# Nanobody mutations against an iron-sulfur cluster loop protein

The target is the iron-sulfur cluster loop from Brachyspira intermedia.

Target sequence: MDKRLELLLNKTEELFKNMKEVHFLYNKDGNTFLNKLEEYPHAFVLGCLMDVQMGSEKAWIIPYKIYKDLGHFDIYKLKDKGLNYYKDFFNNNGLHRFKNKKPEAFYDAIERIIKYYDGDASKIWENKPSSFLVVARFLEFKGCGQKVSSMATNILANQFKIEMSDYSSIDISADVHVIRVMYRLGFIEFERYNQL

Starting nanobody, numbered sequentially like the target: QVQLVESGGGSVQPGESLRLSCQASGRLFSRMRMAWYRQAPGKQRELVARIGREGVTTYGDSAWGRFTISRDNTRNTVYLQMTSLNVEDTAVYYCNGRLFLGRYLRSSLEYWGRGTQVTVSS

The two are predicted to dock like this:
Amino acid sequence: MDKRLELLLNKTEELFKNMKEVHFLYNKDGNTFLNKLEEYPHAFVLGCLMDVQMGSEKAWIIPYKIYKDLGHFDIYKLKDKGLNYYKDFFNNNGLHRFKNKKPEAFYDAIERIIKYYDGDASKIWENKPSSFLVVARFLEFKGCGQKVSSMATNILANQFKIEMSDYSSIDISADVHVIRVMYRLGFIEFERYNQL
Amino acid sequence: QVQLVESGGGSVQPGESLRLSCQASGRLFSRMRMAWYRQAPGKQRELVARIGREGVTTYGDSAWGRFTISRDNTRNTVYLQMTSLNVEDTAVYYCNGRLFLGRYLRSSLEYWGRGTQVTVSS
């Protein structure tokens, strides 16, 4: 049993060994950081939330800059810093025009990942979810609308090659309020009954 | 089948230290994300600490900077070093392991130990 499972894991690791990093940034260390979905899955989620009304390079570097400032990226310690640390970080790092909404969204996302995902953001996309479910999960984050939710799900599916049960919802133009309501009302159970 | 066996529990007085160990059977320990959880009577199980395959650590609120998780892949063992113990640390401590079946945590197998009792009383 263990020997067969070990062989499967070795084969899997060899197949993924030659995959290129997903490109977010020209900064090499920051880009590698965003690719560490096993160690720092919340860095990807937090980067997605910053990529609104901000240049791509400026947005995606933020989790790495915080990592460098603190010397860690432990999500529980990130929560313990409190909202004001993030407001000050934005104000002091050339992001003062975003000093309220962006740090609030950043901090709310940390709290949400702890509360609903056991401090592990990879649970947003674990266990071969439908693309609809992944979009709906991202829509539950403050400041995360259709564009960000679709972008995040697209990156996970098409660039990170995260396995999903379907890919039909990646470019949804559907009303985000409808998707949000269906998710909160147990859309998964309703969908199962309708598909029978 | 991975089996996880905790040891090092016991009774101590406030302010003392205790080291828990969890030994895994088989060949897959170095590929597992390991964690310690605890559950006090009447409370929900909570994360104490987690350590990834590459040594990246996460500490839950209960650790309060007093606990250190580490691993020794040559001994198939994960440790929880607890210092400055107080009465609120009294709980059953559970070893947890996850074996990820994909590069980006797409699916996994999860294993639990039976737990070891830690009692802190004056």
């Amino acid at each position: 049993m263990d020997k067969r499972l070990e062989l499967l894991l070795n084969k899997t690791e060899e197949l993924f060994k030659n995959m290129k990093e997903v490109h977010f940034l020209y900064n090499k260390d920051g880009n590698t950081f965003l690719n560490k979905l096993e160690e720092y899955p919340h860095a990807f989620v937090l980067g997605c939330l910053m990529d609104v009304q901000m240049g791509s390079e400026k947005a995606w570097i933020i989790p790495y800059k915080i990592y460098k400032d603190l010397g860690h990226f432990d999500i529980y310690k990130l929560k313990d810093k409190g909202l004001n640390y993030y407001k000050d970080f934005f104000n002091n790092n050339g992001l003062h025009r975003f000093k309220n909404k962006k740090p609030e969204a950043f901090y709310d996302a940390i709290e949400r990942i702890i509360k609903y995902y056991d401090g592990d953001a990879s649970k947003i996309w674990e266990n071969k979810p439908s693309s609809f479910l992944v979009v709906a999960r991202f829509l539950e984050f403050k400041g995360c609308g259709q564009k960000v939710s679709s972008m995040a799900t697209n990156i996970l599916a098409n660039q990170f090659k995260i396995e999903m049960s379907d890919y039909s919802s990646i470019d949804i133009s559907a009303d985000v309020h409808v998707i949000r309501v269906m998710y909160r009302l147990g859309f998964i159970e309703f969908e199962r009954y309708n598909q029978l | 089948q991975v089996q996880l066996v905790e040891s090092g529990g016991g009774s101590v007085q406030p302010g003392e230290s205790l080291r828990l160990s969890c030994q895994a059977s088989g060949r897959l320990f170095s590929r597992m994300r390991m964690a310690w959880y605890r559950q006090a009577p009447g409370k929900q199980r909570e994360l104490v600490a987690r350590i990834g395959r590459e040594g990246v650590t996460t500490y839950g609120d209960s650790a309060w900077g007093r606990f250190t998780i580490s691993r020794d892949n040559t001994r198939n063992t994960v440790y929880l070093q607890m210092t400055s113990l107080n009465v609120e640390d009294t709980a059953v401590y559970y070893c947890n392991g996850r074996l990820f079946l994909g590069r980006y945590l797409r699916s996994s197998l999860e294993y639990w130990g039976r737990g070891t009792q830690v009692t802190v009383s004056s």

All structures and binding effects here are computed predictions, not measurements.

## The CDR2 loop

What does mutating the binder from R to P at position 53 do to predicted affinity? It reduces it sharply. R53 forms salt bridges with target E13 and E38, whereas the variant finds no reliable binding position. Proline removes the charge and restricts the backbone, and either could be responsible.

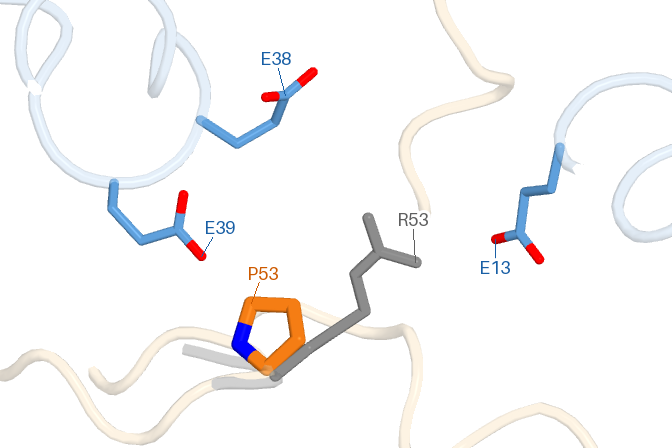
R to P at position 53 near target E13, E38 and E39, with the old side chain gray, the new one orange and target residues blue. Throughout, dashed lines are the polar contacts of just the one model drawn; the description keeps to bonds found in a majority of the models.

Is the modelled effect of T to S at position 57 positive, negative or null? Negative. Both residues only graze target D74, so the contacts do not explain the decline. The starting sequence remains the best design so far.

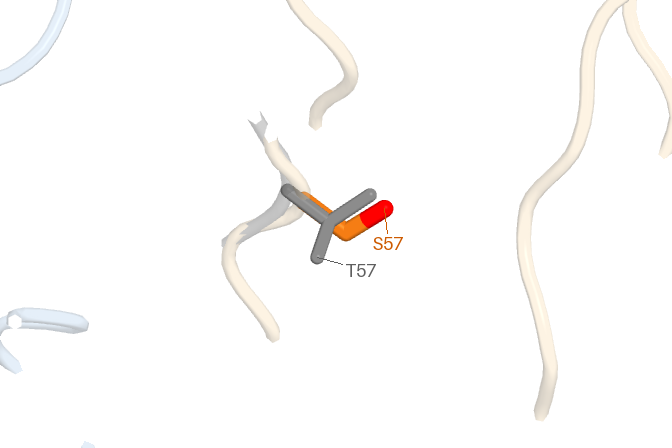
T to S at position 57, with no target residue close enough to draw.

## Contacts across the three loops

Would you expect R to L at position 31, with R to F at position 103, to help engagement? No, the pair is predicted to hinder it greatly. R31 in CDR1 rests on target L9, hydrogen-bonds to N10 and pairs with E13, while R103 in CDR3 lies against target F16. The variant has no dependable pose. Losing R31's polar bonds is a plausible cause, but the mutations cannot be separated.

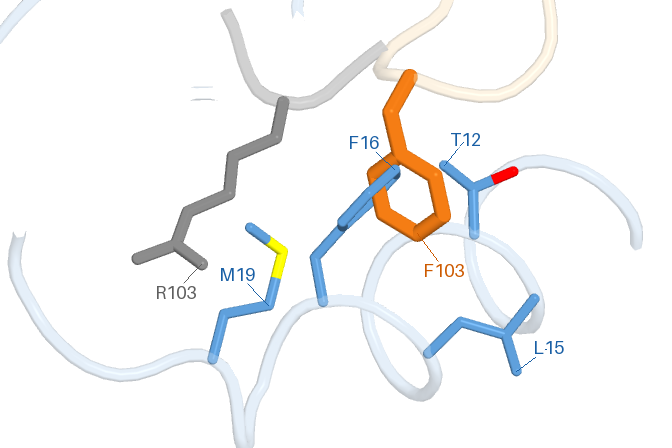
R to F at position 103, laid onto the earlier pose, near target T12, L15, F16 and M19.

What verdict would you give V to Y at position 56 plus T to Y at position 58? Very unfavourable; computed binding falls steeply. In CDR2, V56 sits against target E39 and Y40, and T58 against target D74 and Y76. No convincing complex emerges with the tyrosines, perhaps because one or both crowd these sites.

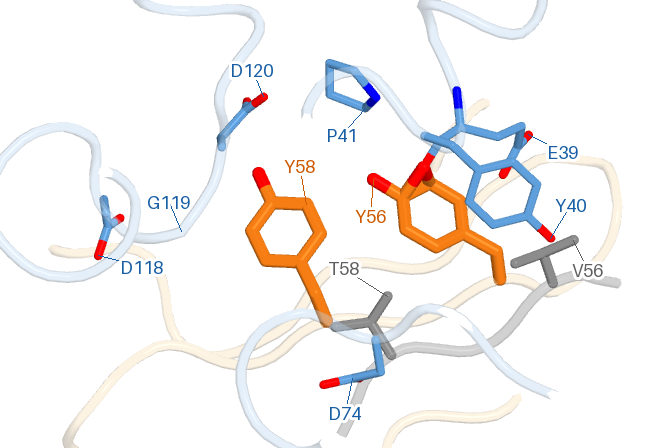
V to Y at position 56 and T to Y at position 58, near target E39, Y40, D74 and D120.

How does predicted affinity respond to R to Y at position 33 with R to K at position 106? It drops heavily. R33 in CDR1 makes a salt bridge with target D120. R106 in CDR3 bonds backbone to backbone with target N127 and leans on I162 and E163. The variant's placement is uncertain. Lysine keeps its charge and tyrosine does not, making position 33 the likelier, though unproven, cause.

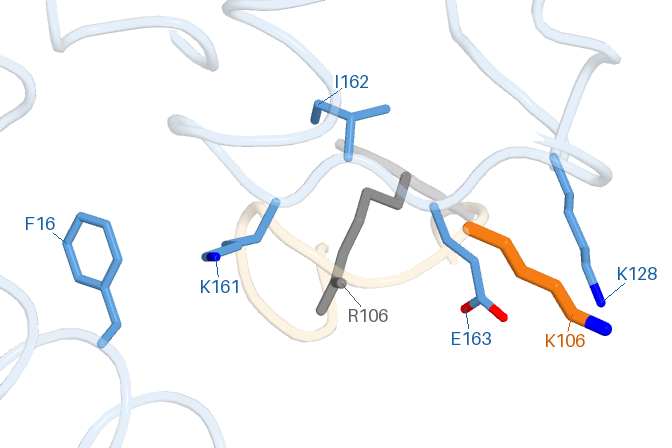
R to K at position 106, near target K128, I162 and E163.

## The latter half of CDR3

Does S to A at position 108 have a positive, negative or null effect on modelled affinity? Positive, and this becomes the best design so far. S108 has no lasting target contact, and alanine only brushes target N127. Elsewhere, binder Y37 now packs against target D118, and binder R50 hydrogen-bonds to that residue's backbone. The benefit may therefore be indirect.

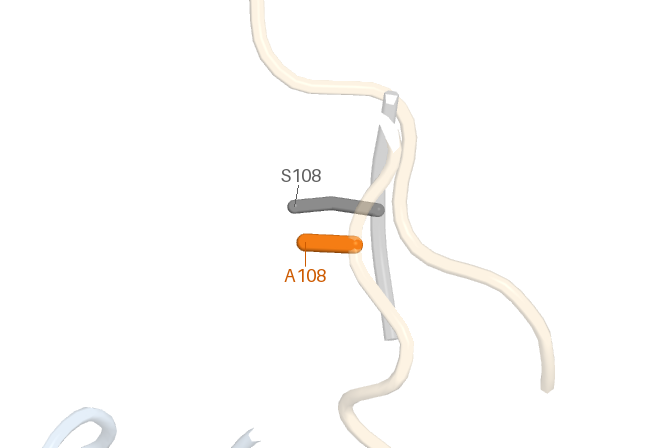
S to A at position 108, with no target residue within drawing range.

Should Y to H at position 104 help the binder engage? No, predicted engagement is about the same, so tyrosine stays. Y104 lies against target L37 and F160, while histidine keeps only F160. A smaller ring apparently suffices.

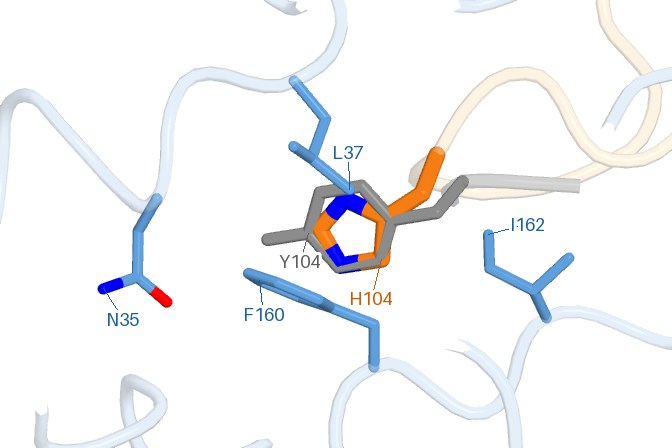
Y to H at position 104, beside target L37 and F160.

What is the verdict on Y to M at position 111? Neutral; computed binding is roughly flat, and the mutation is dropped. Y111 hardly reaches target L5, and methionine makes no persistent contact, suggesting a peripheral position. Binder W64 gains contact with target K77 without evident benefit.

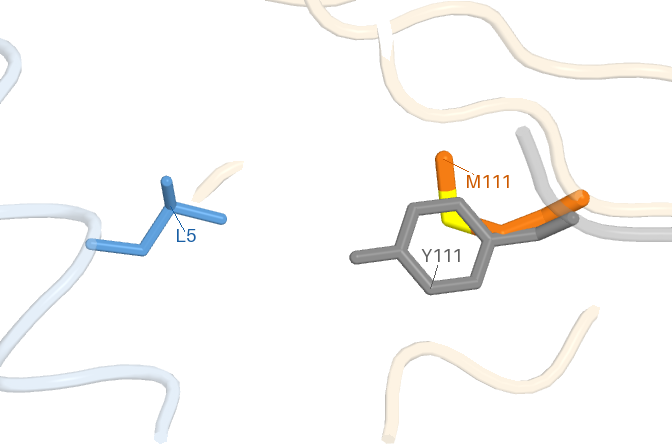
Y to M at position 111, near target L5.

## CDR1 and target D120

What does R to L at position 33 do to predicted affinity? It reduces it. The salt bridge to target D120 disappears, and leucine merely skims target E38. Binder W64 again meets target K77, but apparently cannot make up for the lost charge pair.

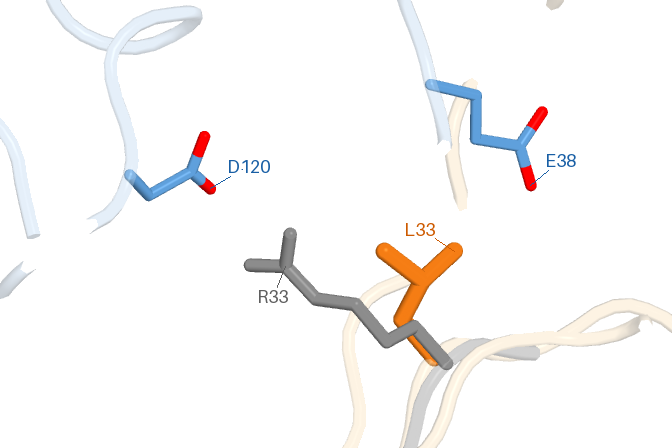
R to L at position 33, near target E38 and D120.

Is the computed effect of R to T at position 33 positive, negative or null? Negative, so R33 stays. Threonine likewise gives up target D120 for a faint touch on E38. A short polar group seems no substitute for arginine's reach and charge.

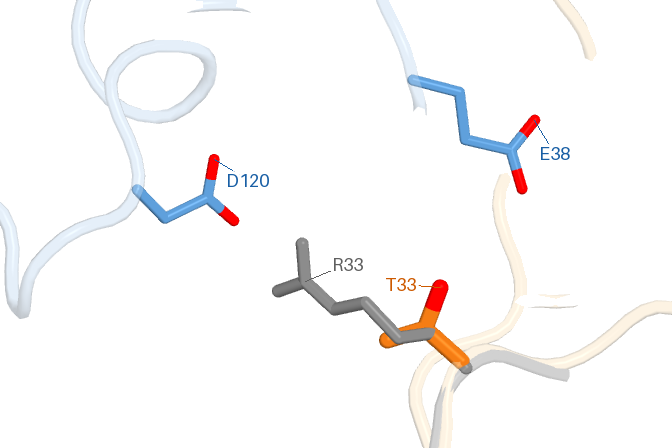
R to T at position 33, with target E38 and D120.

## CDR3 around target N127

Would you expect R to N at position 103, with L to P at position 105, to help? Yes, the pair is predicted to help, and both join A108 in the best design so far. Position 103 moves from target F16 to L37. Where L105 only grazes target I162, proline settles against target S122 and E126.

Binder S107 gains a hydrogen bond to target N127, and binder Y104 trades target F160 for E163, although R50 loses its bond to target D118. Proline may steady a better-fitting loop shape, but neither mutation can be credited alone.

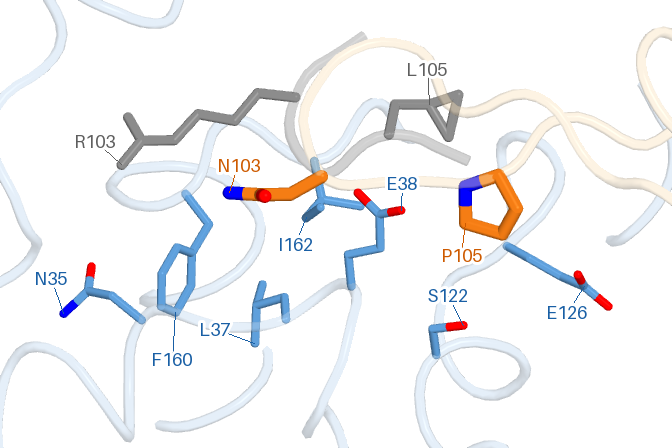
R to N at position 103 and L to P at position 105, near target L37, S122, E126 and I162.

How would you judge E to D at position 110? Unfavourable; modelled binding goes down. Neither residue holds a steady target contact. Yet binder N103 returns from target L37 to F16, Y104 returns from E163 to F160, and L101 leaves target T12. The shorter side chain may disturb the loop, though these exchanges do not clearly explain the loss.

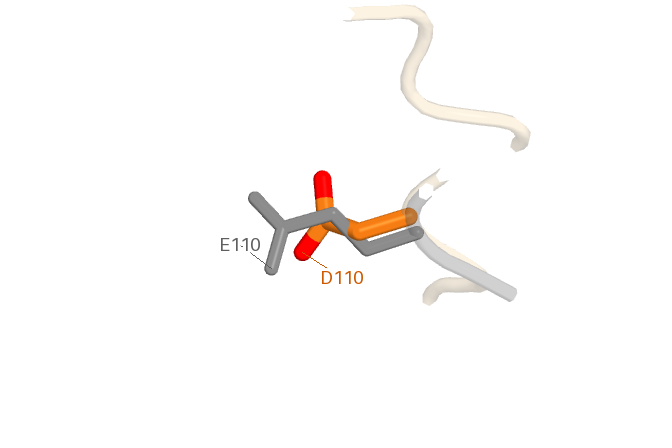
E to D at position 110, with no target residue near enough to show.

What happens to predicted affinity with S to N at position 107? It falls, so serine stays. S107 hydrogen-bonds to target N127 through both backbone and side chain, while asparagine bonds to target E163 instead. Binder V56 also loses target E39. Giving up the hold on N127 probably costs more than the new bond returns.

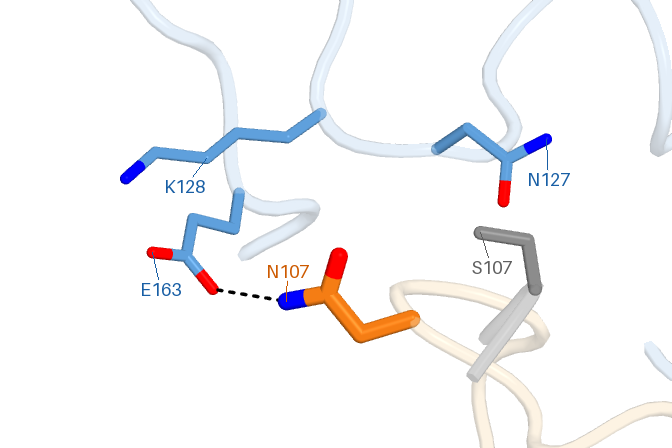
S to N at position 107, with the old binder laid onto the new pose, near target N127, K128 and E163.

Is R to G at position 106 positive, negative or null for computed affinity? Positive, and it enters the best design so far. At this stage R106 forms a salt bridge with target E163. Glycine gives that up but restores the backbone-to-backbone bond with target N127 seen in the starting design.

Binder R50 regains the target D118 backbone, N103 moves to target F16, and Y104 shifts from target I162 to L37. Glycine's flexibility may let the loop, now carrying P105, seat more comfortably.

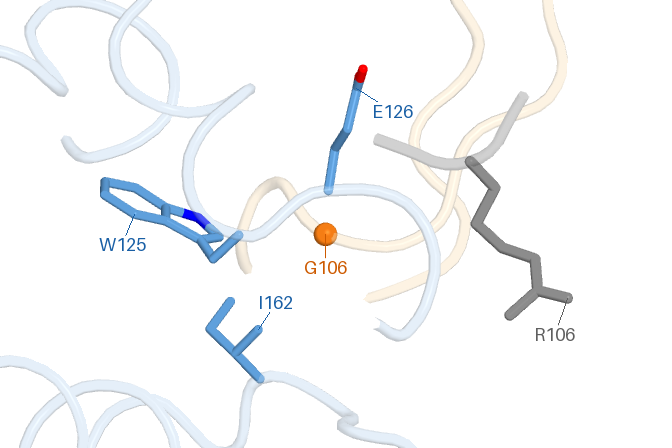
R to G at position 106, with the old binder laid onto the new pose, near target W125, E126 and I162.

## CDR1 and the target's acidic surface

Would L to D at position 28 help engagement? No, it is predicted to hinder it severely. L28 nestles against target D2, L5 and E6, whereas aspartate scarcely reaches target L9. Binder R27, L99 and A108 also lose contacts with target D2, L5 and N127, respectively. Aspartate probably both sacrifices hydrophobic packing and repels the acidic residues on this helix.

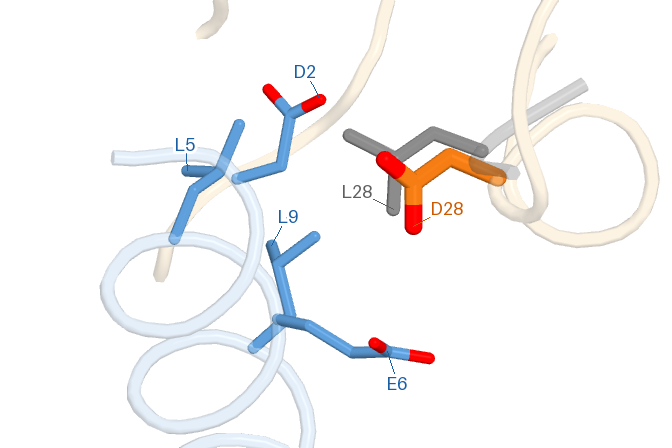
L to D at position 28, near target D2, L5, E6 and L9.

What verdict does R to M at position 33 earn? Strongly unfavourable; predicted binding drops a long way. Methionine lies against target E38 but cannot form a salt bridge with D120. Binder R98 pairs with D120 instead, without rescuing the design. As with leucine, threonine and tyrosine, the result suggests that the positive charge belongs at position 33.

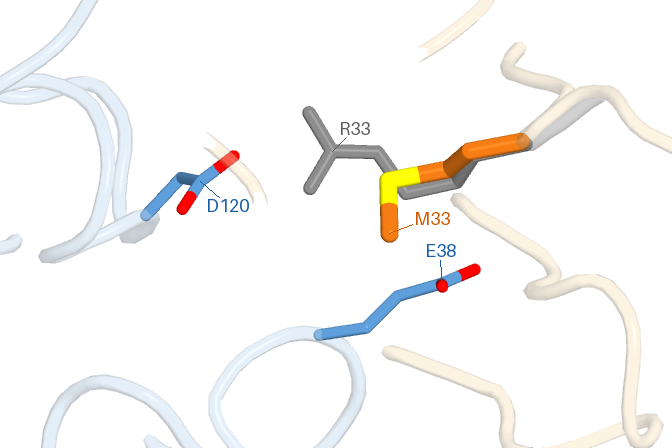
R to M at position 33, beside target E38 and D120.

## The whole interface

The best design overall carries N103, P105, G106 and A108, all in CDR3. It is predicted to bind far better than the start, with a confidently modelled interface.

Final sequence: QVQLVESGGGSVQPGESLRLSCQASGRLFSRMRMAWYRQAPGKQRELVARIGREGVTTYGDSAWGRFTISRDNTRNTVYLQMTSLNVEDTAVYYCNGRLFLGNYPGSALEYWGRGTQVTVSS

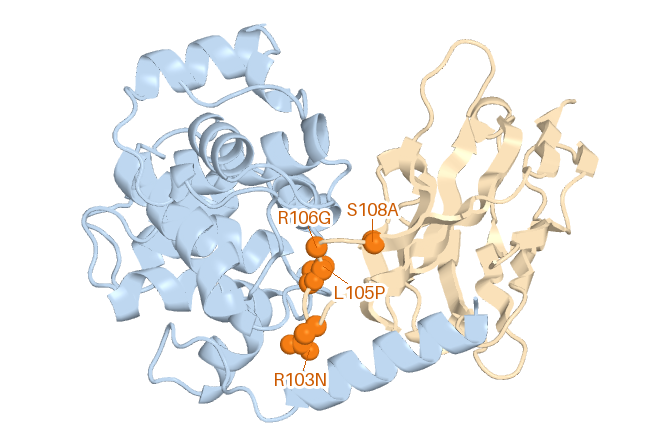
The final complex, with the target pale blue, the binder pale orange and side chains that differ from the start as orange spheres.

The predictions favor positive charges facing this target's acidic residues: binder R33 at D120 most clearly, and probably R31 at E13 and R53 at E38. Binder R27 and R98 also pair with target E6 and E126, though neither is tested. Hydrophobic L28 and L99 cover the helix around target L5, while compact V56 and T58 fit against target Y40 and Y76.

In CDR3, the predictions favor shape and backbone bonding over long side chains. P105 rests against target L37, E38 and S122, G106 and A108 bond to target N127 through their backbones, and position 104 accepts tyrosine or histidine against target F160.

They argue against uncharged residues at binder position 33, aspartate at 28, proline at 53, paired tyrosines at 56 and 58, and asparagine at 107. Even conservative replacements of T57 and E110, which make little or no target contact, are predicted to weaken binding.